Substitutions in a minibinder against a Lentibacillus HTH-type transcriptional regulator

The target is an HTH-type transcriptional regulator from Lentibacillus: MYNSVTEDITNKIILEFAKTIEMFGFSTSEARLFVYLYLQDQPKTLDDMSKAFGKSKTTMSTSIRNLSNNGLVTLVWKKGVRKDLYEANKALFKTFMDGYISKWIEASSDQTNTLKQIQQDVEKRDTKELSKTYDDLADIIDFHQQIEISFNKLAHN

The starting minibinder is: MSEFREELRDIIDFLESYAEIKRLDPEEREAIRKLIRRLKAALEADSPDEKREIREVVIESHDEYLQVSGREKVIEDIFEDLYEMVEEDD

In silico complex, binder last:
């Protein structure tokens, strides 16, 4: 029995959820593929994905490789099945938020340290030619510190 | 090629695909690559005692994998299948 109401609702879910996935830095095609897999009851092959999206297996393979490399999908082992099977990681918050928060904290901290080293170099030179650069640098450091503080609050809440 | 060797090659192929995942901890990736190398070496040896030699590889490699943090269920499922393949006939 075909249910067009279910298909319409599913398409709306795919469109909206994919926007969230894109916000985490994935392409539109990668995001849609992830959501497709997330909504499936069972693991899928590249052939299944190719049919569902009307795209080549090579195109699907490129997207699935990036999703796998980022922990959004995993390979599934099933004895007797020679084709690779893929499924979406269902732990959404852990998949997207823990890694994202940690990446931002680490990157912001690394950038702040580098910028402060540059600030020390500017201070040692103590020239009028660097006055605007010093002021700009202070603002840039403040921005990075605000990012780090905000993400640390998320990590500890 | 025997059914045993075909199944083992299917497992090796899966493990090679899995080891390509960039997100893996280096320690886990190395344990999996070592397992792949040992299984391939045992197949290439073409020993009359191939099944027993594979069993020894599986036991040793599983003991090593159990020491890895970040272990994955899919790899434990692989080891379960490997143990079934190398167990003695009733």
């Amino acid at each position: 029995m075909y249910n067009s109401v279910t298909e319409d609702i599913t398409n709306k879910i795919i469109l909206e959820f994919a926007k969230t996935i894109e916000m985490f830095g994935f392409s539109t095609s990668e995001a849609r593929l992830f959501v497709y897999l997330y909504l499936q009851d069972q693991p899928k092959t590249l052939d299944d994905m190719s049919k569902a999206f009307g795209k080549s297996k090579t195109t699907m393979s490129t997207s699935i490789r990036n999703l796998s490399n980022n922990g959004l999908v995993t390979l599934v082992w099933k004895k007797g099945v020679r084709k690779d099977l893929y499924e979406a990681n269902k732990a959404l918050f852990k998949t997207f938020m823990d890694g994202y928060i940690s990446k931002w904290i680490e990157a912001s901290s690394d950038q702040t340290n580098t910028l402060k080293q540059i600030q020390q170099d500017v201070e040692k030179r103590d020239t009028k030619e660097l006055s605007k650069t010093y002021d700009d640098l202070a603002d840039i450091i403040d921005f990075h510190q605000q990012i780090e503080i905000s993400f640390n609050k998320l990590a500890h809440n | 090629m025997s059914e045993f060797r075909e199944e083992l090659r299917d497992i090796i192929d899966f493990l090679e695909s899995y080891a390509e995942i960039k997100r893996l901890d280096p320690e886990e990736r190395e344990a999996i690559r070592k397992l792949i190398r040992r299984l391939k070496a045992a197949l290439e040896a073409d020993s009359p005692d191939e099944k027993r030699e594979i069993r020894e590889v599986v036991i040793e490699s599983h003991d090593e994998y159990l020491q890895v943090s970040g272990r994955e269920k899919v790899i434990e499922d692989i080891f379960e299948d490997l143990y079934e393949m190398v167990e003695e006939d009733d």

Every structure, gain, loss and tie described here is computed rather than measured.

Would D10E+F14Y+E20L, in the binder's first helix, be predicted to mature affinity?

Prediction: No, it erodes affinity. Neither the start nor this mutant can be placed reliably on the target, so contacts cannot explain the loss. The starting design remains the incumbent.

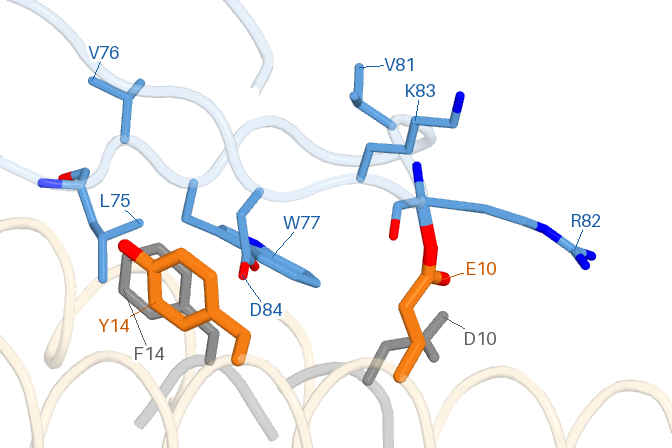
F14Y and D10E near target W77 and R82, with old side chains gray, new ones orange and target residues blue. Each close-up shows one of several predicted models, with close polar atoms joined by dashes; the text counts only contacts that most of the models share.

For modelled binding, is S17L+E20Q an upgrade or a downgrade?

Prediction: Neither; a sideways move. In helix 1, binder L17 rests against target L75 and D84, while binder Q20 grazes target R65. The mutant has a defined pose but no clear advantage, and is not kept.

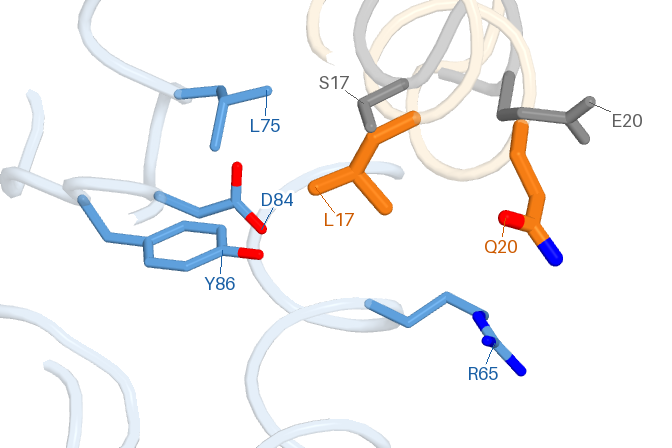
S17L+E20Q with target R65, L75, D84 and Y86.

Say we put R23P into the binder loop after helix 1. Gain, loss, or no real change in computed binding?

Prediction: Loss. Proline removes a positive charge and restricts the backbone. Either might matter, but the pose is too uncertain to tell.

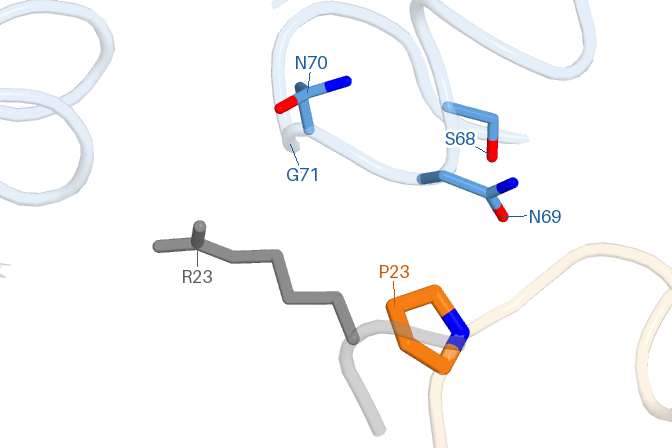
R23P beside target S68, N69, N70 and G71.

Is F14L+R23K expected to make this a weaker binder?

Prediction: Yes, a weaker binder. Leucine stays hydrophobic and lysine stays positive, so those properties alone seem insufficient at one or both sites. No dependable pose shows which.

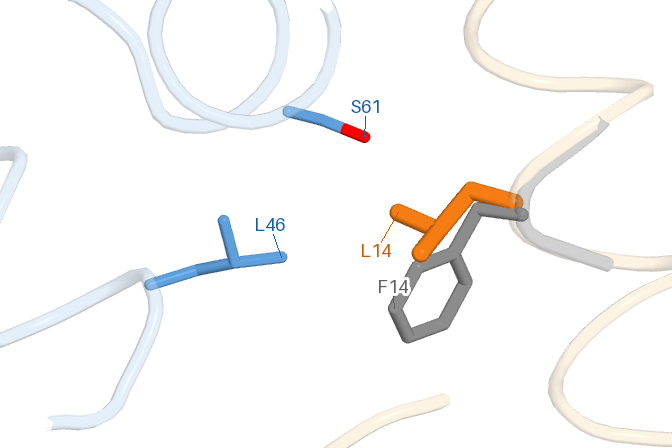
F14L with target L46 and S61, the old binder laid onto the new pose.

Would I78W, in binder helix 4, count as affinity-maturing in the model?

Prediction: No, affinity erodes. Tryptophan is much bulkier than isoleucine and may fit poorly, although there are no trustworthy contacts to confirm this.

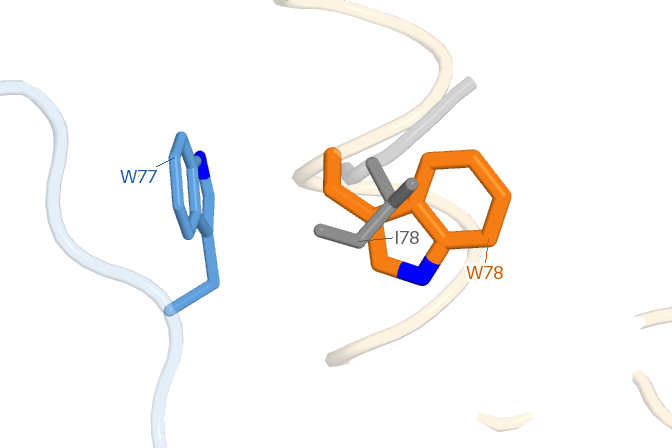
I78W beside target W77.

Is E7D+I78L a predicted upgrade or downgrade for binding?

Prediction: Neither; it comes out about level. Binder L78 lies against target W77, a reasonable pairing of an aliphatic chain with an aromatic ring, and binder D7 in helix 1 just reaches target K79 and R82. The incumbent stays.

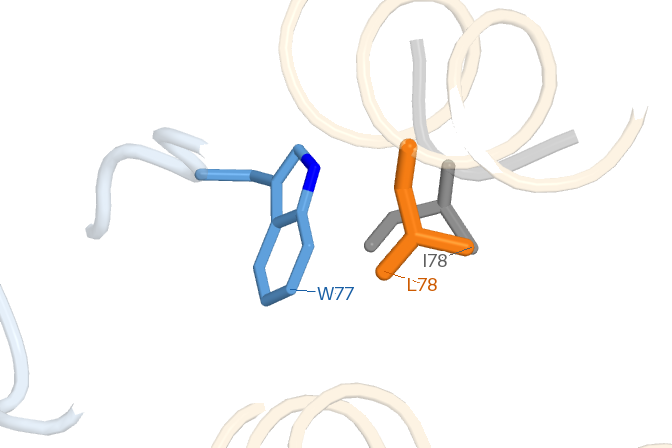
I78L beside target W77.

Say we engineer E6F+R23S into the binder. Does modelled binding gain, lose or hold?

Prediction: It loses. Helix 1 trades an acid for an aromatic ring, and the loop trades arginine for a short polar group. With the pose unresolved, neither can be singled out.

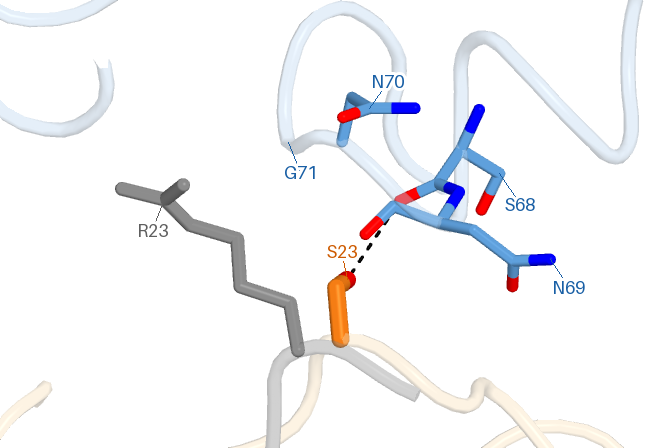
R23S near target S68, N69, N70 and G71.

Might the loop substitution K22R weaken predicted binding?

Prediction: Not weaker, just about equivalent. One long positive side chain replaces another, and the binder's placement stays uncertain. The substitution is not carried forward.

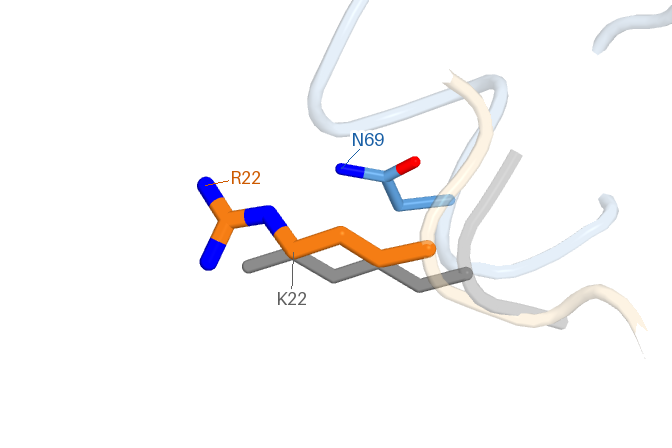
K22R beside target N69.

Would D10K+S17L+V74A mature the computed affinity?

Prediction: No, affinity stays flat. Binder K10 lies along target W77 and R82 and hydrogen-bonds to the backbone of target V81. Binder L17 meets target L75, and binder A74 in helix 4 brushes target L75 and W77. These plausible contacts do not displace the incumbent.

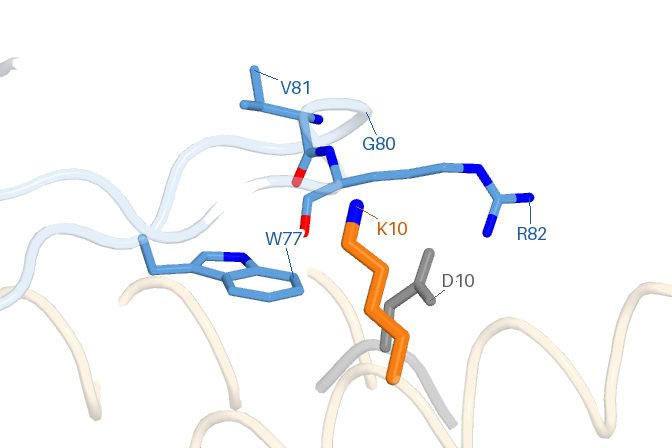
D10K with target W77, G80, V81 and R82.

For expected binding, is F14I an upgrade or a downgrade?

Prediction: A downgrade. No reliable contacts account for it, but both mutants with an aliphatic residue at binder position 14 have lost ground, suggesting that phenylalanine's size or flat ring matters.

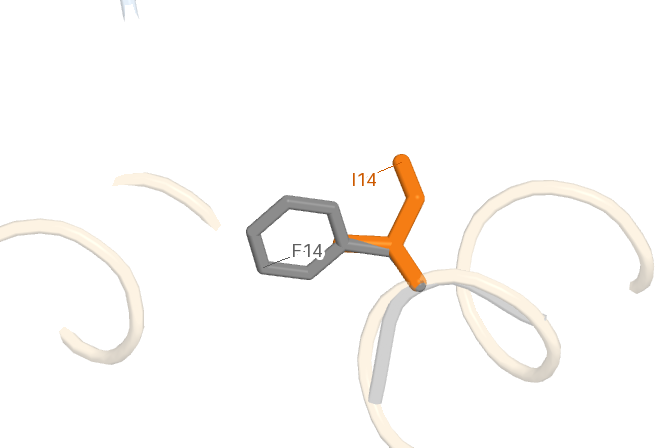
F14I, the old binder laid onto the new pose, with no target residue close enough to draw.

Suppose the binder carries R23L. Gain, loss, or no real change in predicted binding?

Prediction: Loss, again without a settled pose. Leucine lacks proline's backbone constraint, so the simpler reading of both results is that arginine itself contributes something.

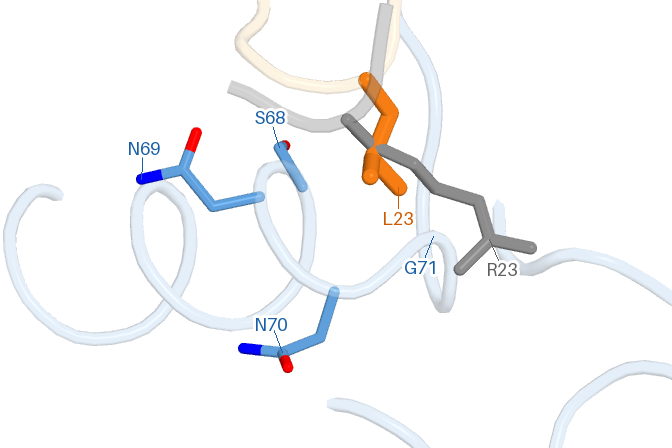
R23L alongside target S68, N69, N70 and G71.

Does D10N make the binder weaker in the model?

Prediction: No, roughly equivalent. Binder N10 touches target R82 and hydrogen-bonds to it, so a neutral amide can apparently stand in for the acid. The incumbent keeps D10.

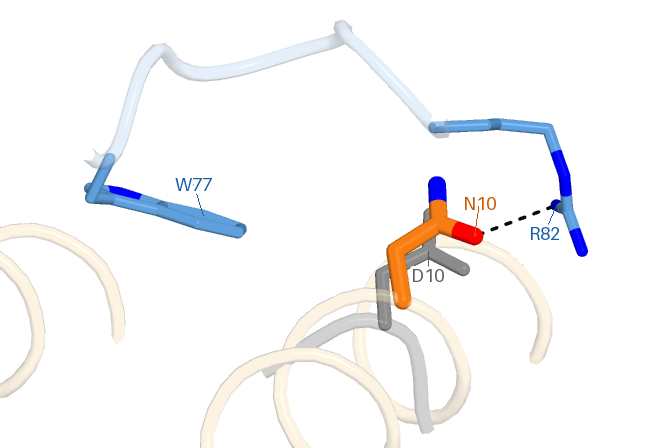
D10N with target W77 and R82.

Would E6R+D10E+R23Y be expected to mature affinity?

Prediction: No, it erodes affinity. The result fits the other losses on replacing binder R23, but the simultaneous substitutions and an uncertain pose leave the cause open.

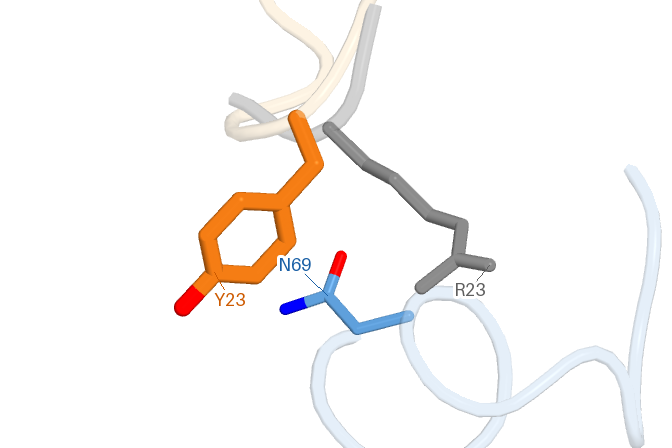
R23Y near target N69, the old binder laid onto the new pose.

Is F14Y alone an upgrade or a downgrade for computed binding?

Prediction: A downgrade. Tyrosine keeps the ring and adds only a hydroxyl, so binder position 14 may tolerate neither the extra length nor the polarity. No firm contacts are available to test that idea.

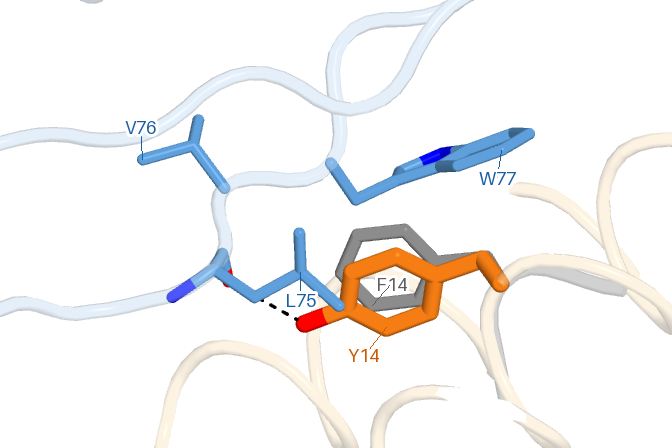
F14Y with target L75, V76 and W77.

Say we introduce S17K+I78V. Gain, loss, or no real change in modelled binding?

Prediction: Gain. Where the start has no reliable placement, binder K17 now rests on target D84 and forms a salt bridge with it, and binder V78 sits against target W77. The mutants with leucine at either position only tied, so the charge pair or the smaller valine may help, though neither is tested alone. This mutant becomes the incumbent.

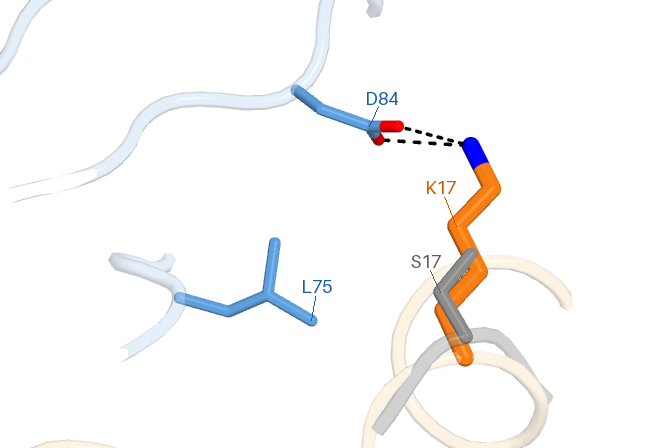
S17K with target L75 and D84.

Is adding K22M predicted to make this incumbent a weaker binder?

Prediction: Not weaker; far stronger, in fact. Binder K22 touches target N69 and shares a backbone hydrogen bond with it, whereas M22 settles against target S68 and T74. A flexible, uncharged side chain probably suits this patch because it can pack without burying a charge.

Other contacts shift too. Binder E20 gains a salt bridge with target R65. Binder K17 keeps its salt bridge to target D84 but moves its packing to target L75, nearing the like charge of target R65. K22M joins the incumbent.

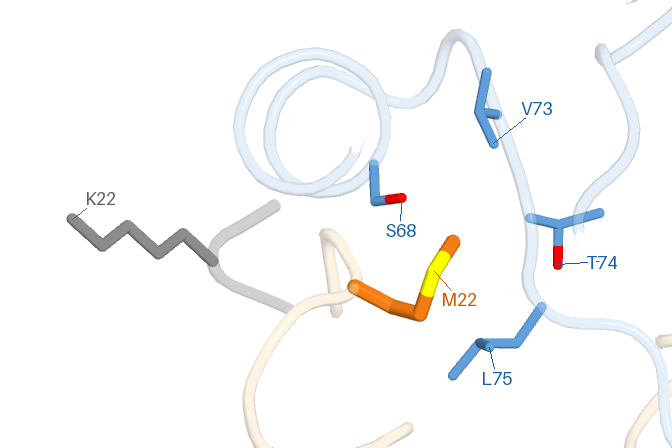
K22M with target S68, V73, T74 and L75, the old binder laid onto the new pose.

Would I11A+I21R+V74S be considered affinity-maturing in the model?

Prediction: Yes, it matures affinity. In helix 1, binder I21 lies against target R65, S68 and L75, with a hydrogen bond between its backbone and that of target N69. Its replacement, R21, instead forms a salt bridge with target D84 and a hydrogen bond to target Y86, despite the positive target R65 nearby. Binder V74 only skims target T74, L75 and W77, while S74 hydrogen-bonds to the backbone of target L75. Binder A11 retains the contact that I11 makes with target W77.

Meanwhile, target L75 gains packing from binder M22 and loses it from binder K17 and Y18, and K17 is no longer close to target R65. The new polar bonds plausibly outweigh the lost packing, but no single substitution can be credited. All three are kept.

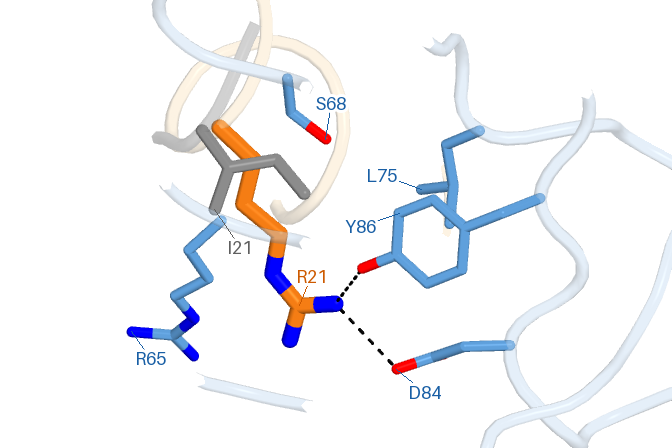
I21R with target R65, S68, L75, D84 and Y86.

The best design overall carries I11A+S17K+I21R+K22M+V74S+I78V, has a confidently modelled interface, and is predicted to be far better than the start: MSEFREELRDAIDFLEKYAERMRLDPEEREAIRKLIRRLKAALEADSPDEKREIREVVIESHDEYLQVSGREKSIEDVFEDLYEMVEEDD

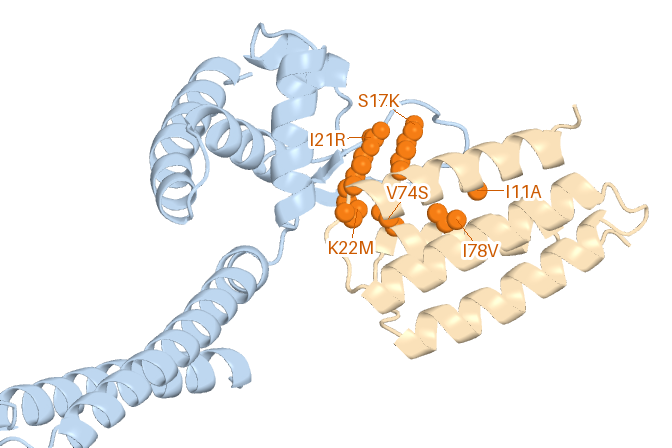
The final complex, target pale blue and binder pale orange, with side chains that differ from the start as orange spheres.

The predictions favor a binder that covers target L75, V76 and W77 with nonpolar side chains. Binder F14 spans that stretch, while the smaller A11 and V78 meet target W77. Methionine at binder position 22, the only substitution to improve the design on its own, extends the packing across target S68, T74 and L75.

Around this center, the predictions favor complementary charges and hydrogen bonds. Positive binder K17 and R21 pair with target D84, and acidic binder E7 and D10 pair with target K79 and R82 respectively, although the charge at position 10 appears dispensable in the starting design. Binder S74 bonds to the backbone of target L75, and binder D81 bonds to target W77.

The predictions argue against replacing binder F14, even with tyrosine, or binder R23, which lies against target N70 and G71. Every mutant altering either fares worse, as does bulky tryptophan at binder position 78. Those losses all arise in the starting design, whose pose is uncertain, so their structural causes remain inferences.